# Fitting a minibinder to a phage-related protein from Xanthomonadaceae

How can a small protein grip a surface that is both oily and charged? On this target, a phage-related protein from Xanthomonadaceae, helices present alanine, valine and leucine among glutamates and arginines. A binder must cover the nonpolar groups without leaving polar ones stranded.

Target sequence: MRLRLLTSGQWQVAALIDDRDRCEVLEALNALAANKQTEATAAGFRVWWEQIPAEGPRQLSDAVYHRVDAKNEIYEFCKRAHRVLCFEAGGRLIVCSHVMPKGTQKTPKKEVERAVKLKKEYERALVNGGVEIVEDDE

Starting binder sequence: QRRRFPLGPNAQIPFLERYIAELERELAALRASGASEKAIRNAEHELEAAQRLLEKAKEYAEEEEEEQ

A model of the two together, with the target as the first chain:
């Protein structure tokens, strides 16, 4: 399993690179950044990820970062009209599942289940020694 | 022209500068509307965090140039 490093501060934030060498989370963030209506949302996620304190993202306010599934410990970052579903992977690493609009309702069960599936795939890959974090080339 | 989510420090600078300008406008609007002390302080905190990150990005960009 390969993960794209999105930001690195006291904690790392990364996202899945798929079998086609695409990072859905990065593509979604690029789409937000490319539109003037949503550029501030993308910038806000970056600022929050870069300033995650050493103690972890749970030190951020509940408006910014909160749990959406207690059983599997799925969390989300919220900025304006968007959410990024994620989990804490250990070793000061956050793995993002996907970006979604908030819409008019709470995070749908199907979106939480998608993040849970990725978390289980990550855990399996970790046991097999098959997790690589890909950093950006200068 | 092409606005992307920055992965490196040089790409971060204009991205953060635009974000800071928007945060300044939002903070000014909160103050003018008589928003709560908590709402104003939260907006100030977010602005300060973005400013610190911009300063850090500029420092990294300068260090890279000197190492060349």
């Amino acid at each position: 399993m390969r993960l794209r490093l999105l930001t690195s501060g006291q904690w790392q934030v990364a996202a899945l690179i798929d079998d086609r060498d695409r990072c859905e989370v990065l593509e979604a963030l690029n789409a937000l950044a490319a539109n003037k209506q949503t550029e501030a949302t993308a910038a806000g996620f970056r600022v929050w990820w870069e300033q995650i304190p050493a103690e972890g993202p749970r030190q951020l306010s509940d408006a910014v970062y909160h749990r959406v599934d207690a059983k599997n410990e799925i969390y989300e970052f919220c900025k304006r009209a968007h959410r990024v579903l994620c989990f804490e992977a250990g070793g000061r690493l956050i793995v993002c599942s996907h970006v979604m609009p908030k819409g008019t309702q709470k995070t749908p069960k199907k979106e939480v289940e998608r993040a849970v599936k990725l978390k289980k795939e990550y855990e399996r890959a970790l046991v097999n020694g098959g997790v690589e974090i890909v950093e950006d080339d200068e | 022209q092409r606005r992307r989510f920055p992965l490196g420090p040089n790409a971060q600078i204009p991205f953060l500068e635009r974000y800071i300008a928007e945060l300044e406008r939002e903070l000014a609007a909160l103050r003018a509307s008589g928003a709560s002390e908590k709402a104003i302080r939260n907006a100030e905190h977010e602005l300060e965090a973005a400013q610190r990150l911009l300063e850090k990005a500029k420092e990294y960009a300068e260090e890279e140039e000197e190492e060349q």

The 68-residue binder meets the target with an N-terminal loop and two helices. All structures and binding outcomes here are computer predictions, not measurements. Each step alters the current lead, the best design so far, and is compared with it.

## 1. His45Lys

Can a residue with no steady hold on the target matter? His45Lys outperforms the starting design in silico by a wide margin and becomes the current lead. Neither side chain makes a lasting contact from this spot in helix 2, and binder Gln12 stops packing against target Arg46. The contacts leave the gain unexplained.

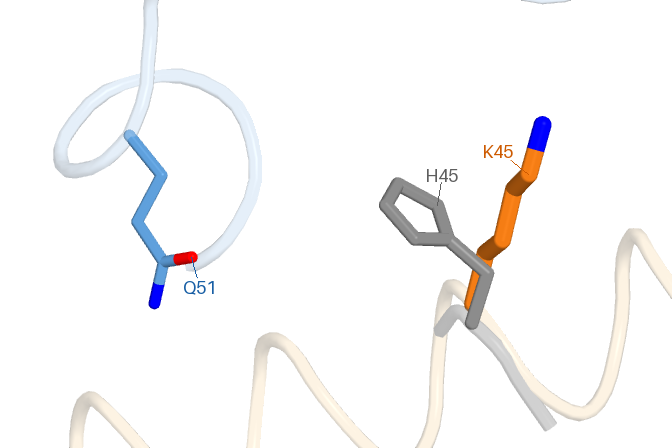
His45Lys near target Gln51, with the old side chain gray, the new one orange and target residues blue. Each close-up shows one of several predicted models, with close polar atoms joined by dashes; the description keeps to bonds found in a majority of the models.

## 2. Arg4Ser

What happens when a long, charged loop residue becomes small and neutral? Arg4Ser underperforms badly in silico and is dropped. The arginine only grazes target Asn30 and Ala33, yet with serine the binder finds no reliable placement. Such light contact says little about why.

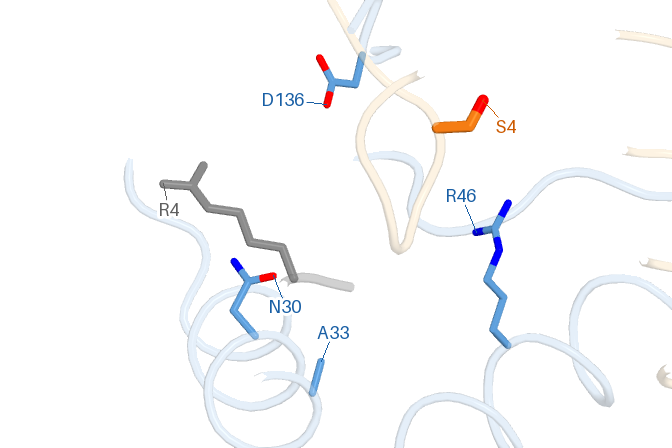
Arg4Ser, laid onto the earlier design's pose, with target Asn30, Ala33, Arg46 and Asp136.

## 3. Phe15Ile

Does helix 1 prefer a ring or a branched chain? Phe15Ile outperforms the current lead in silico and is kept. Phenylalanine lies against target Glu39, Ala42, Ala43 and Arg46, whereas isoleucine meets Ala33 and Glu39.

The binder shifts. Its Phe5 leaves target Leu26 and Leu29, and its Arg3 loses a salt bridge to target Glu39. Meanwhile its Leu7 gains packing on target Ala33 and a backbone hydrogen bond to Asn30. The smaller side chain may permit a better overall seating.

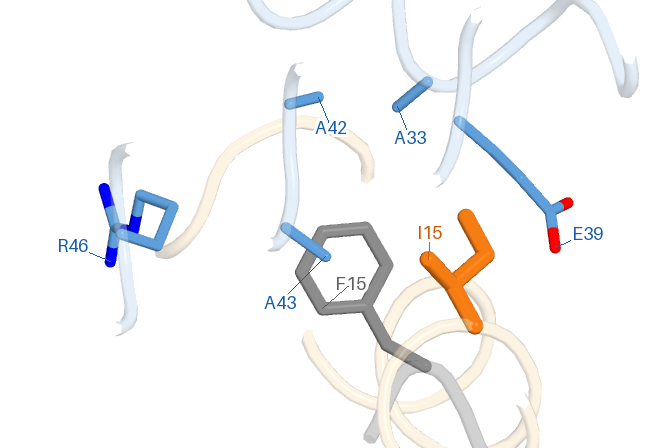
Phe15Ile with target Ala33, Glu39, Ala42, Ala43 and Arg46.

## 4. Glu46Asn

Does position 46 in helix 2 need its charge? Glu46Asn performs on a par with the current lead in silico and is not adopted. Glutamate hydrogen-bonds to target Trp48, and asparagine to target Gln51 instead. One polar contact seems able to replace another.

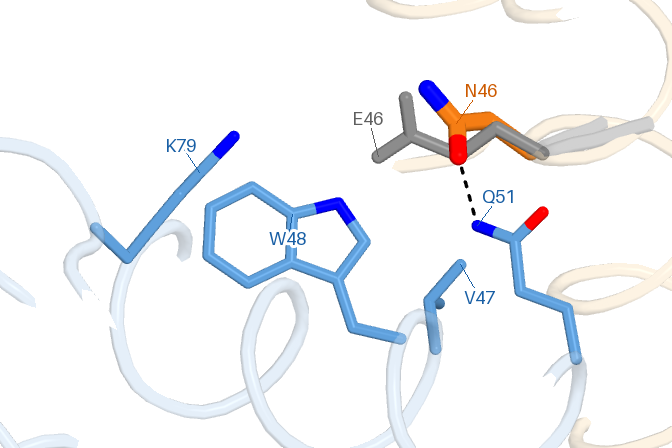
Glu46Asn with target Val47, Trp48, Gln51 and Lys79.

## 5. Gln1Val + Arg4Ser

What if serine at position 4 comes with a nonpolar first residue? In silico, Gln1Val + Arg4Ser outperforms the current lead, and both swaps carry forward.

Gln1 and Arg4 only brush the target's acidic tail. Val1 packs against target Leu5, Leu6, Thr7 and Ser8, and makes backbone hydrogen bonds with Glu135 and Asp136. Ser4 packs on target Leu6 and hydrogen-bonds to the backbone of Leu5 and Leu6. Valine suits a strand's nonpolar groups, while a small hydroxyl can approach its backbone. Since step 2, both the pose and position 1 have changed, so neither swap earns sole credit.

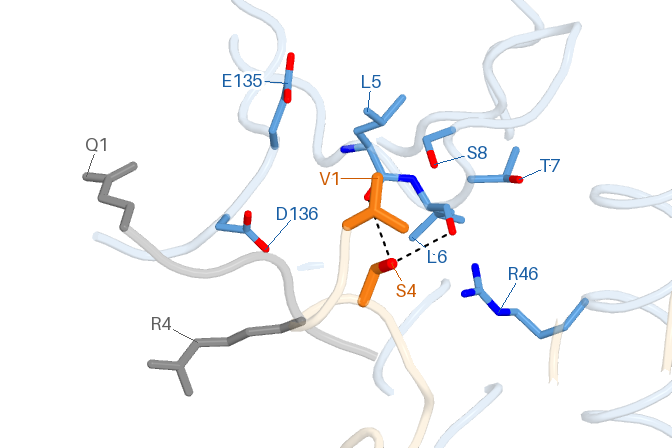
Gln1Val + Arg4Ser with target Leu5, Leu6, Thr7, Ser8, Arg46, Glu135 and Asp136.

## 6. Ile15Val

How much does one carbon count in helix 1? Ile15Val underperforms heavily in silico, so isoleucine stays. Valine still touches target Glu39 but misses Ala33, and binder Val1 loses several contacts. Isoleucine's extra reach probably helps seat the whole binder.

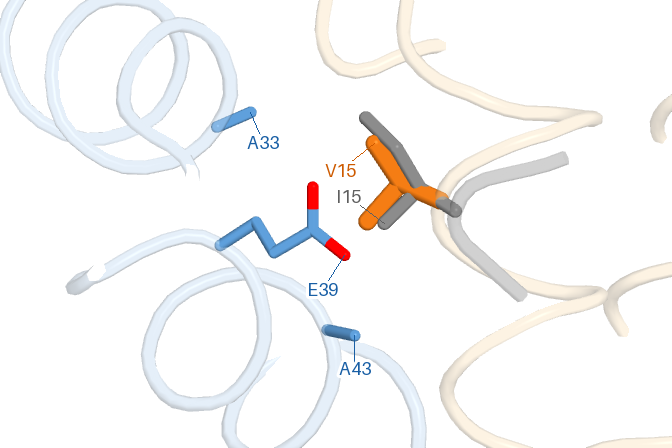
Ile15Val with target Ala33, Glu39 and Ala43.

## 7. Arg2Asn

Does the side chain matter when a loop residue binds through its backbone? Arg2Asn underperforms in silico and is set aside. The backbone hydrogen bond to target Asp136 disappears, and neighboring Val1 loosens. Arginine's positive charge may help hold the loop near the acidic tail.

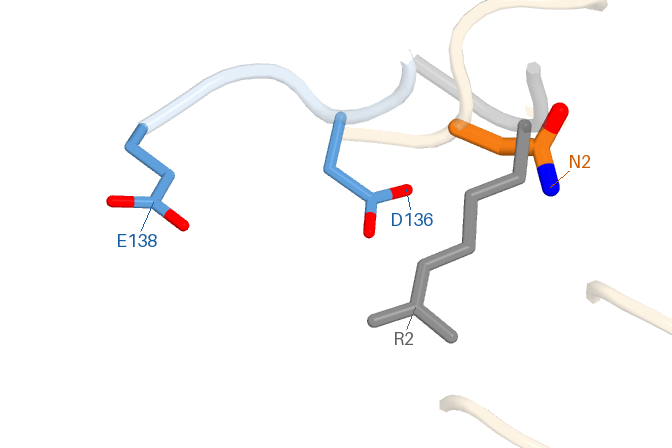
Arg2Asn with target Asp136 and Glu138.

## 8. Phe5Arg

What does another positive charge do to the loop? With Phe5Arg, the design falls far behind in silico and is discarded. Phenylalanine by now only skims target Leu26, Asn30 and Arg46. Arginine forms hydrogen bonds with target Asn30 and Asp137, but the pose moves and binder Val1 loses contacts. The new bonds apparently cannot repay that rearrangement.

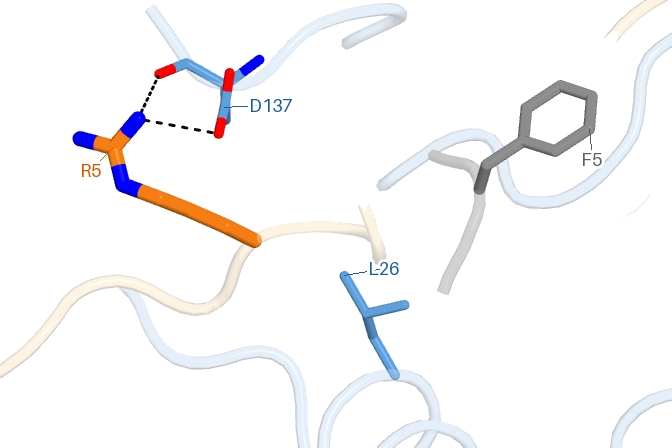
Phe5Arg with target Leu26 and Asp137, the old binder laid onto the new pose.

## 9. Val1Glu

How does an acid fare at the binder's tip? Val1Glu underperforms severely in silico, and valine remains. Glutamate keeps none of valine's steady contacts, and binder Arg2 and Arg3 lose their backbone bonds to target Asp136. A carboxylate is probably ill-suited to a spot flanked by leucines and acids.

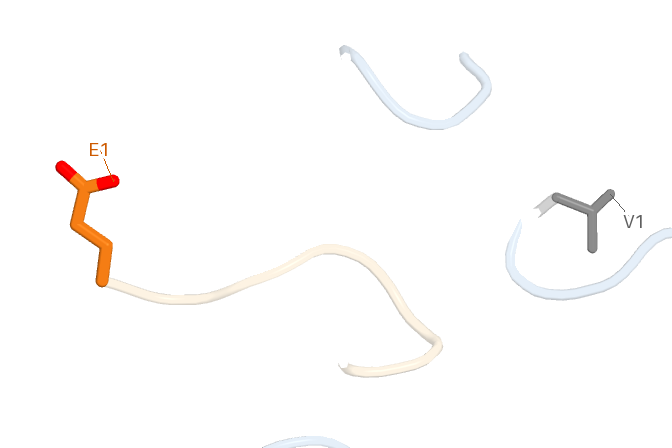
Val1Glu, the old binder laid onto the new pose, with no target residue close enough to draw.

## 10. Arg3His + Ile15Val

What follows when a loop histidine accompanies valine in helix 1? Arg3His + Ile15Val underperforms in silico, and neither is kept. Histidine retains packing on target Asp136 and Asp137 and adds target Arg4, but loses the backbone bond to Asp136. Val15 again misses target Ala33. The setback is milder than in step 6, so histidine may offset some of valine's cost.

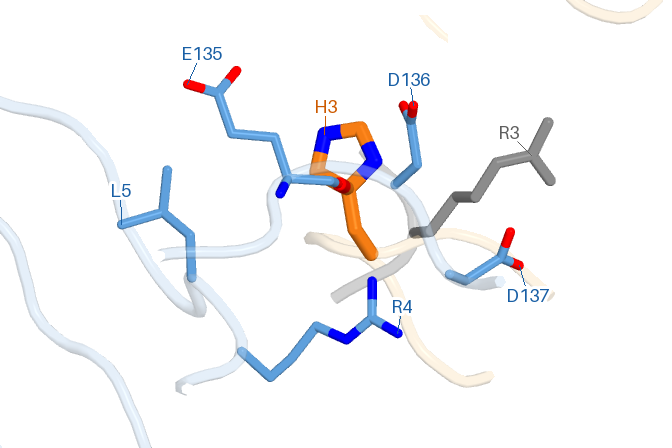
Arg3His with target Arg4, Leu5, Glu135, Asp136 and Asp137.

## 11. Glu46Leu

Can nonpolar packing replace a hydrogen bond in helix 2? The current lead outperforms Glu46Leu in silico and stays. Leucine rests against target Val47 and Gln51 but gives up glutamate's bond and packing with Trp48. Alongside step 4, this suggests that the position values a polar group.

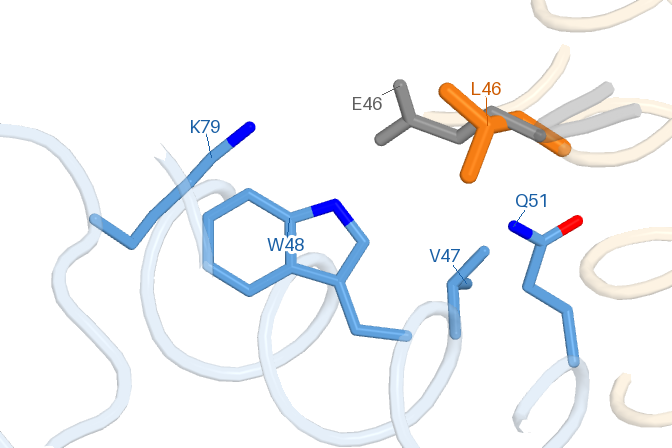
Glu46Leu with target Val47, Trp48, Gln51 and Lys79.

## 12. Val1Gln + Lys56Arg

What comes of restoring glutamine at the tip while exchanging bases in helix 2? Val1Gln + Lys56Arg underperforms by a long way in silico and is rejected. Arg56 preserves lysine's salt bridge with target Glu50. Gln1, however, has no steady contact, and binder Ser4 stops packing on target Leu6. Losing valine is the likelier cause, though the pair does not isolate it.

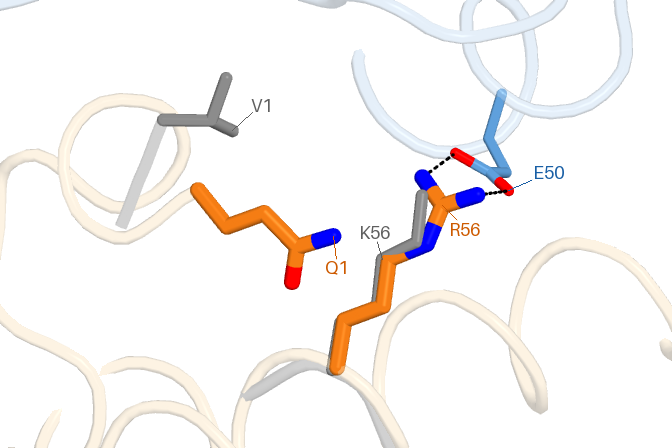
Val1Gln + Lys56Arg with target Glu50, the old binder laid onto the new pose.

## 13. Ile15Asn

How does a polar amide behave at position 15? Ile15Asn underperforms drastically in silico and is abandoned. Where isoleucine packs on target Ala33 and Glu39, the asparagine variant yields no dependable complex. Taken together, the four residues tried here point to a need for a nonpolar side chain of intermediate size.

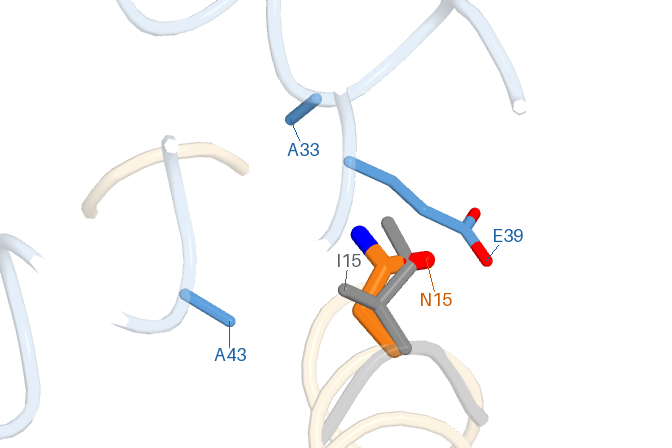
Ile15Asn with target Ala33, Glu39 and Ala43.

## 14. Arg52His

Can histidine stand in for arginine in helix 2? In silico, Arg52His greatly underperforms, so arginine is retained. Histidine still touches target Glu50, but the salt bridge is gone and binder Val1 loses contacts too. Being shorter and mostly uncharged, histidine is presumably a poorer partner for the carboxylate.

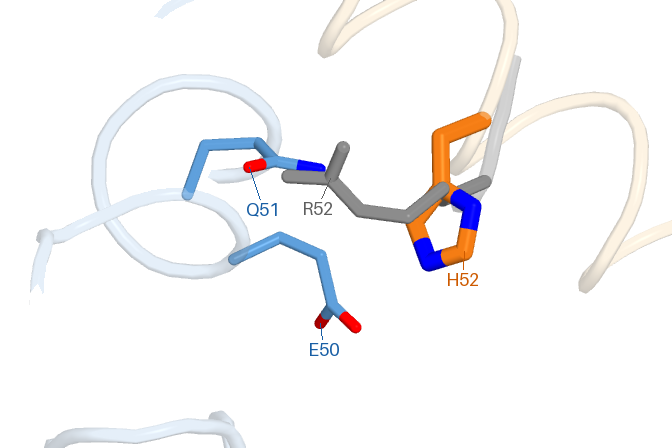
Arg52His with target Glu50 and Gln51.

## 15. Arg2Gln

What about a longer amide at loop position 2? Arg2Gln trails far behind in silico and is not taken up. Glutamine merely grazes target Glu135 through Glu138, without the backbone bond to Asp136, and binder Val1 slips again. Both neutral replacements lose ground, consistent with a role for arginine's charge.

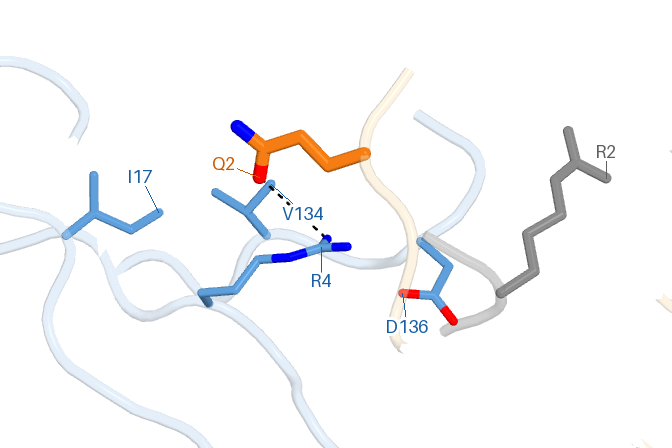
Arg2Gln with target Arg4, Ile17, Val134 and Asp136, the old binder laid onto the new pose.

## 16. Leu7Gln

Does loop position 7 contribute through its backbone or its side chain? Leu7Gln underperforms in silico, and leucine stays. The backbone bond to target Asn30 survives, but packing on Asn30, Ala33 and Ala34 vanishes. The alanine methyl groups appear to want a nonpolar cover.

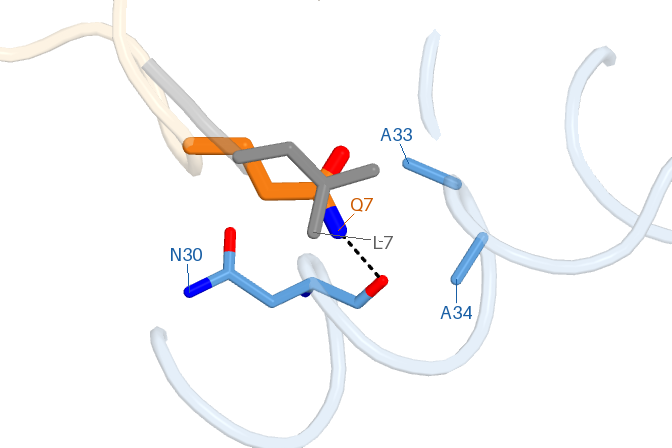
Leu7Gln with target Asn30, Ala33 and Ala34.

## 17. Glu46Val

How does a compact nonpolar residue sit at position 46? Glu46Val is outperformed in silico by the current lead, which stands. Valine loses the bond to target Trp48 and scarcely reaches Val47 and Gln51. Like leucine, it has no side-chain hydrogen bond to offer, which may explain both results.

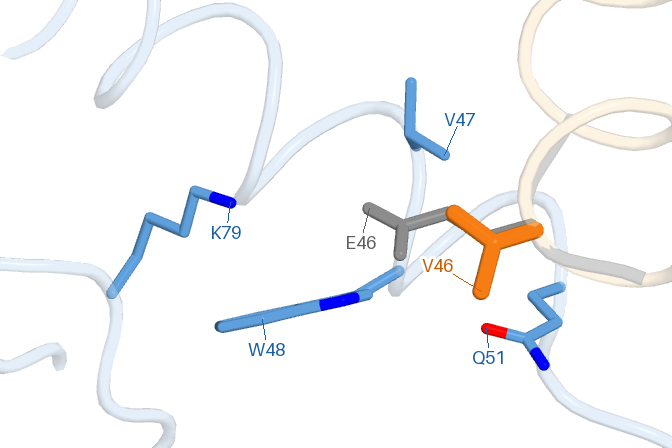
Glu46Val with target Val47, Trp48, Gln51 and Lys79.

## 18. Phe5Asn

What does a small polar residue do at loop position 5? Phe5Asn underperforms sharply in silico and is dropped. Asparagine makes only glancing contact with target Asn30 and Asp136, and binder Val1 loses part of its grip. Phenylalanine's own light contacts cannot explain this, but the ring may shape the loop in a way that neither arginine nor asparagine does.

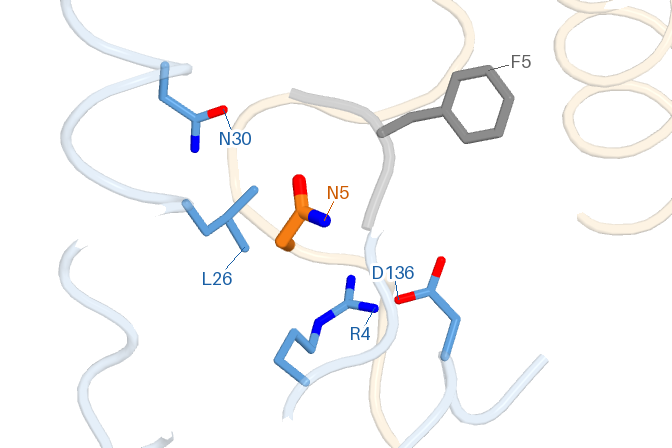
Phe5Asn with target Arg4, Leu26, Asn30 and Asp136, the old binder laid onto the new pose.

## What this target wants from a binder

The best design comes from step 5 and carries Gln1Val + Arg4Ser + Phe15Ile + His45Lys. It far outperforms the start in silico, with a confidently predicted interface.

Final binder sequence: VRRSFPLGPNAQIPILERYIAELERELAALRASGASEKAIRNAEKELEAAQRLLEKAKEYAEEEEEEQ

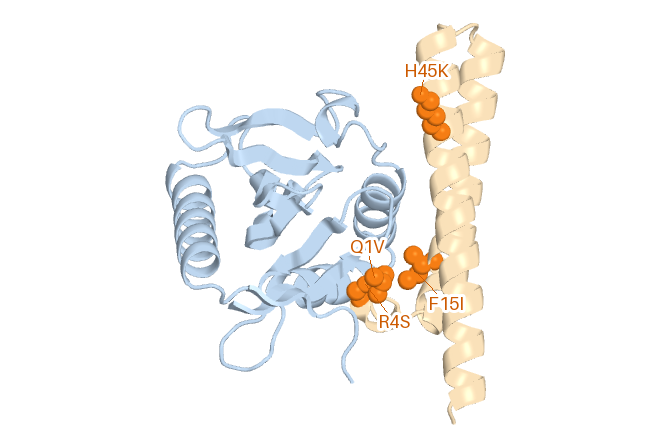
The final complex, with the target pale blue, the binder pale orange and the changed side chains as orange spheres.

In the binder's loop, the predictions favor nonpolar Val1 and small, polar Ser4 against the target strand around Leu6. They also favor Arg2 beside the acidic tail, aromatic Phe5, and Leu7 over target Ala33 and Ala34.

In helix 1, they favor medium-sized, nonpolar Ile15. Three untested binder residues also carry the modelled interface there: Tyr19 covers target Ala40, Ala43, Gly44 and Val47, while Arg18 and Glu22 pair with target Glu39 and Arg80.

In helix 2, they favor lysine over histidine at 45, a hydrogen-bonding side chain at 46, and positive charge facing target Glu50, supplied by Arg52 and Lys56.

The predictions argue against polar replacements at binder positions 1, 5, 7 and 15, shortening Ile15, removing the charge at 2 or 52, and making 46 nonpolar. Many of these also loosen Val1, even from a distance, so the favored designs are those that keep the binder's tip seated.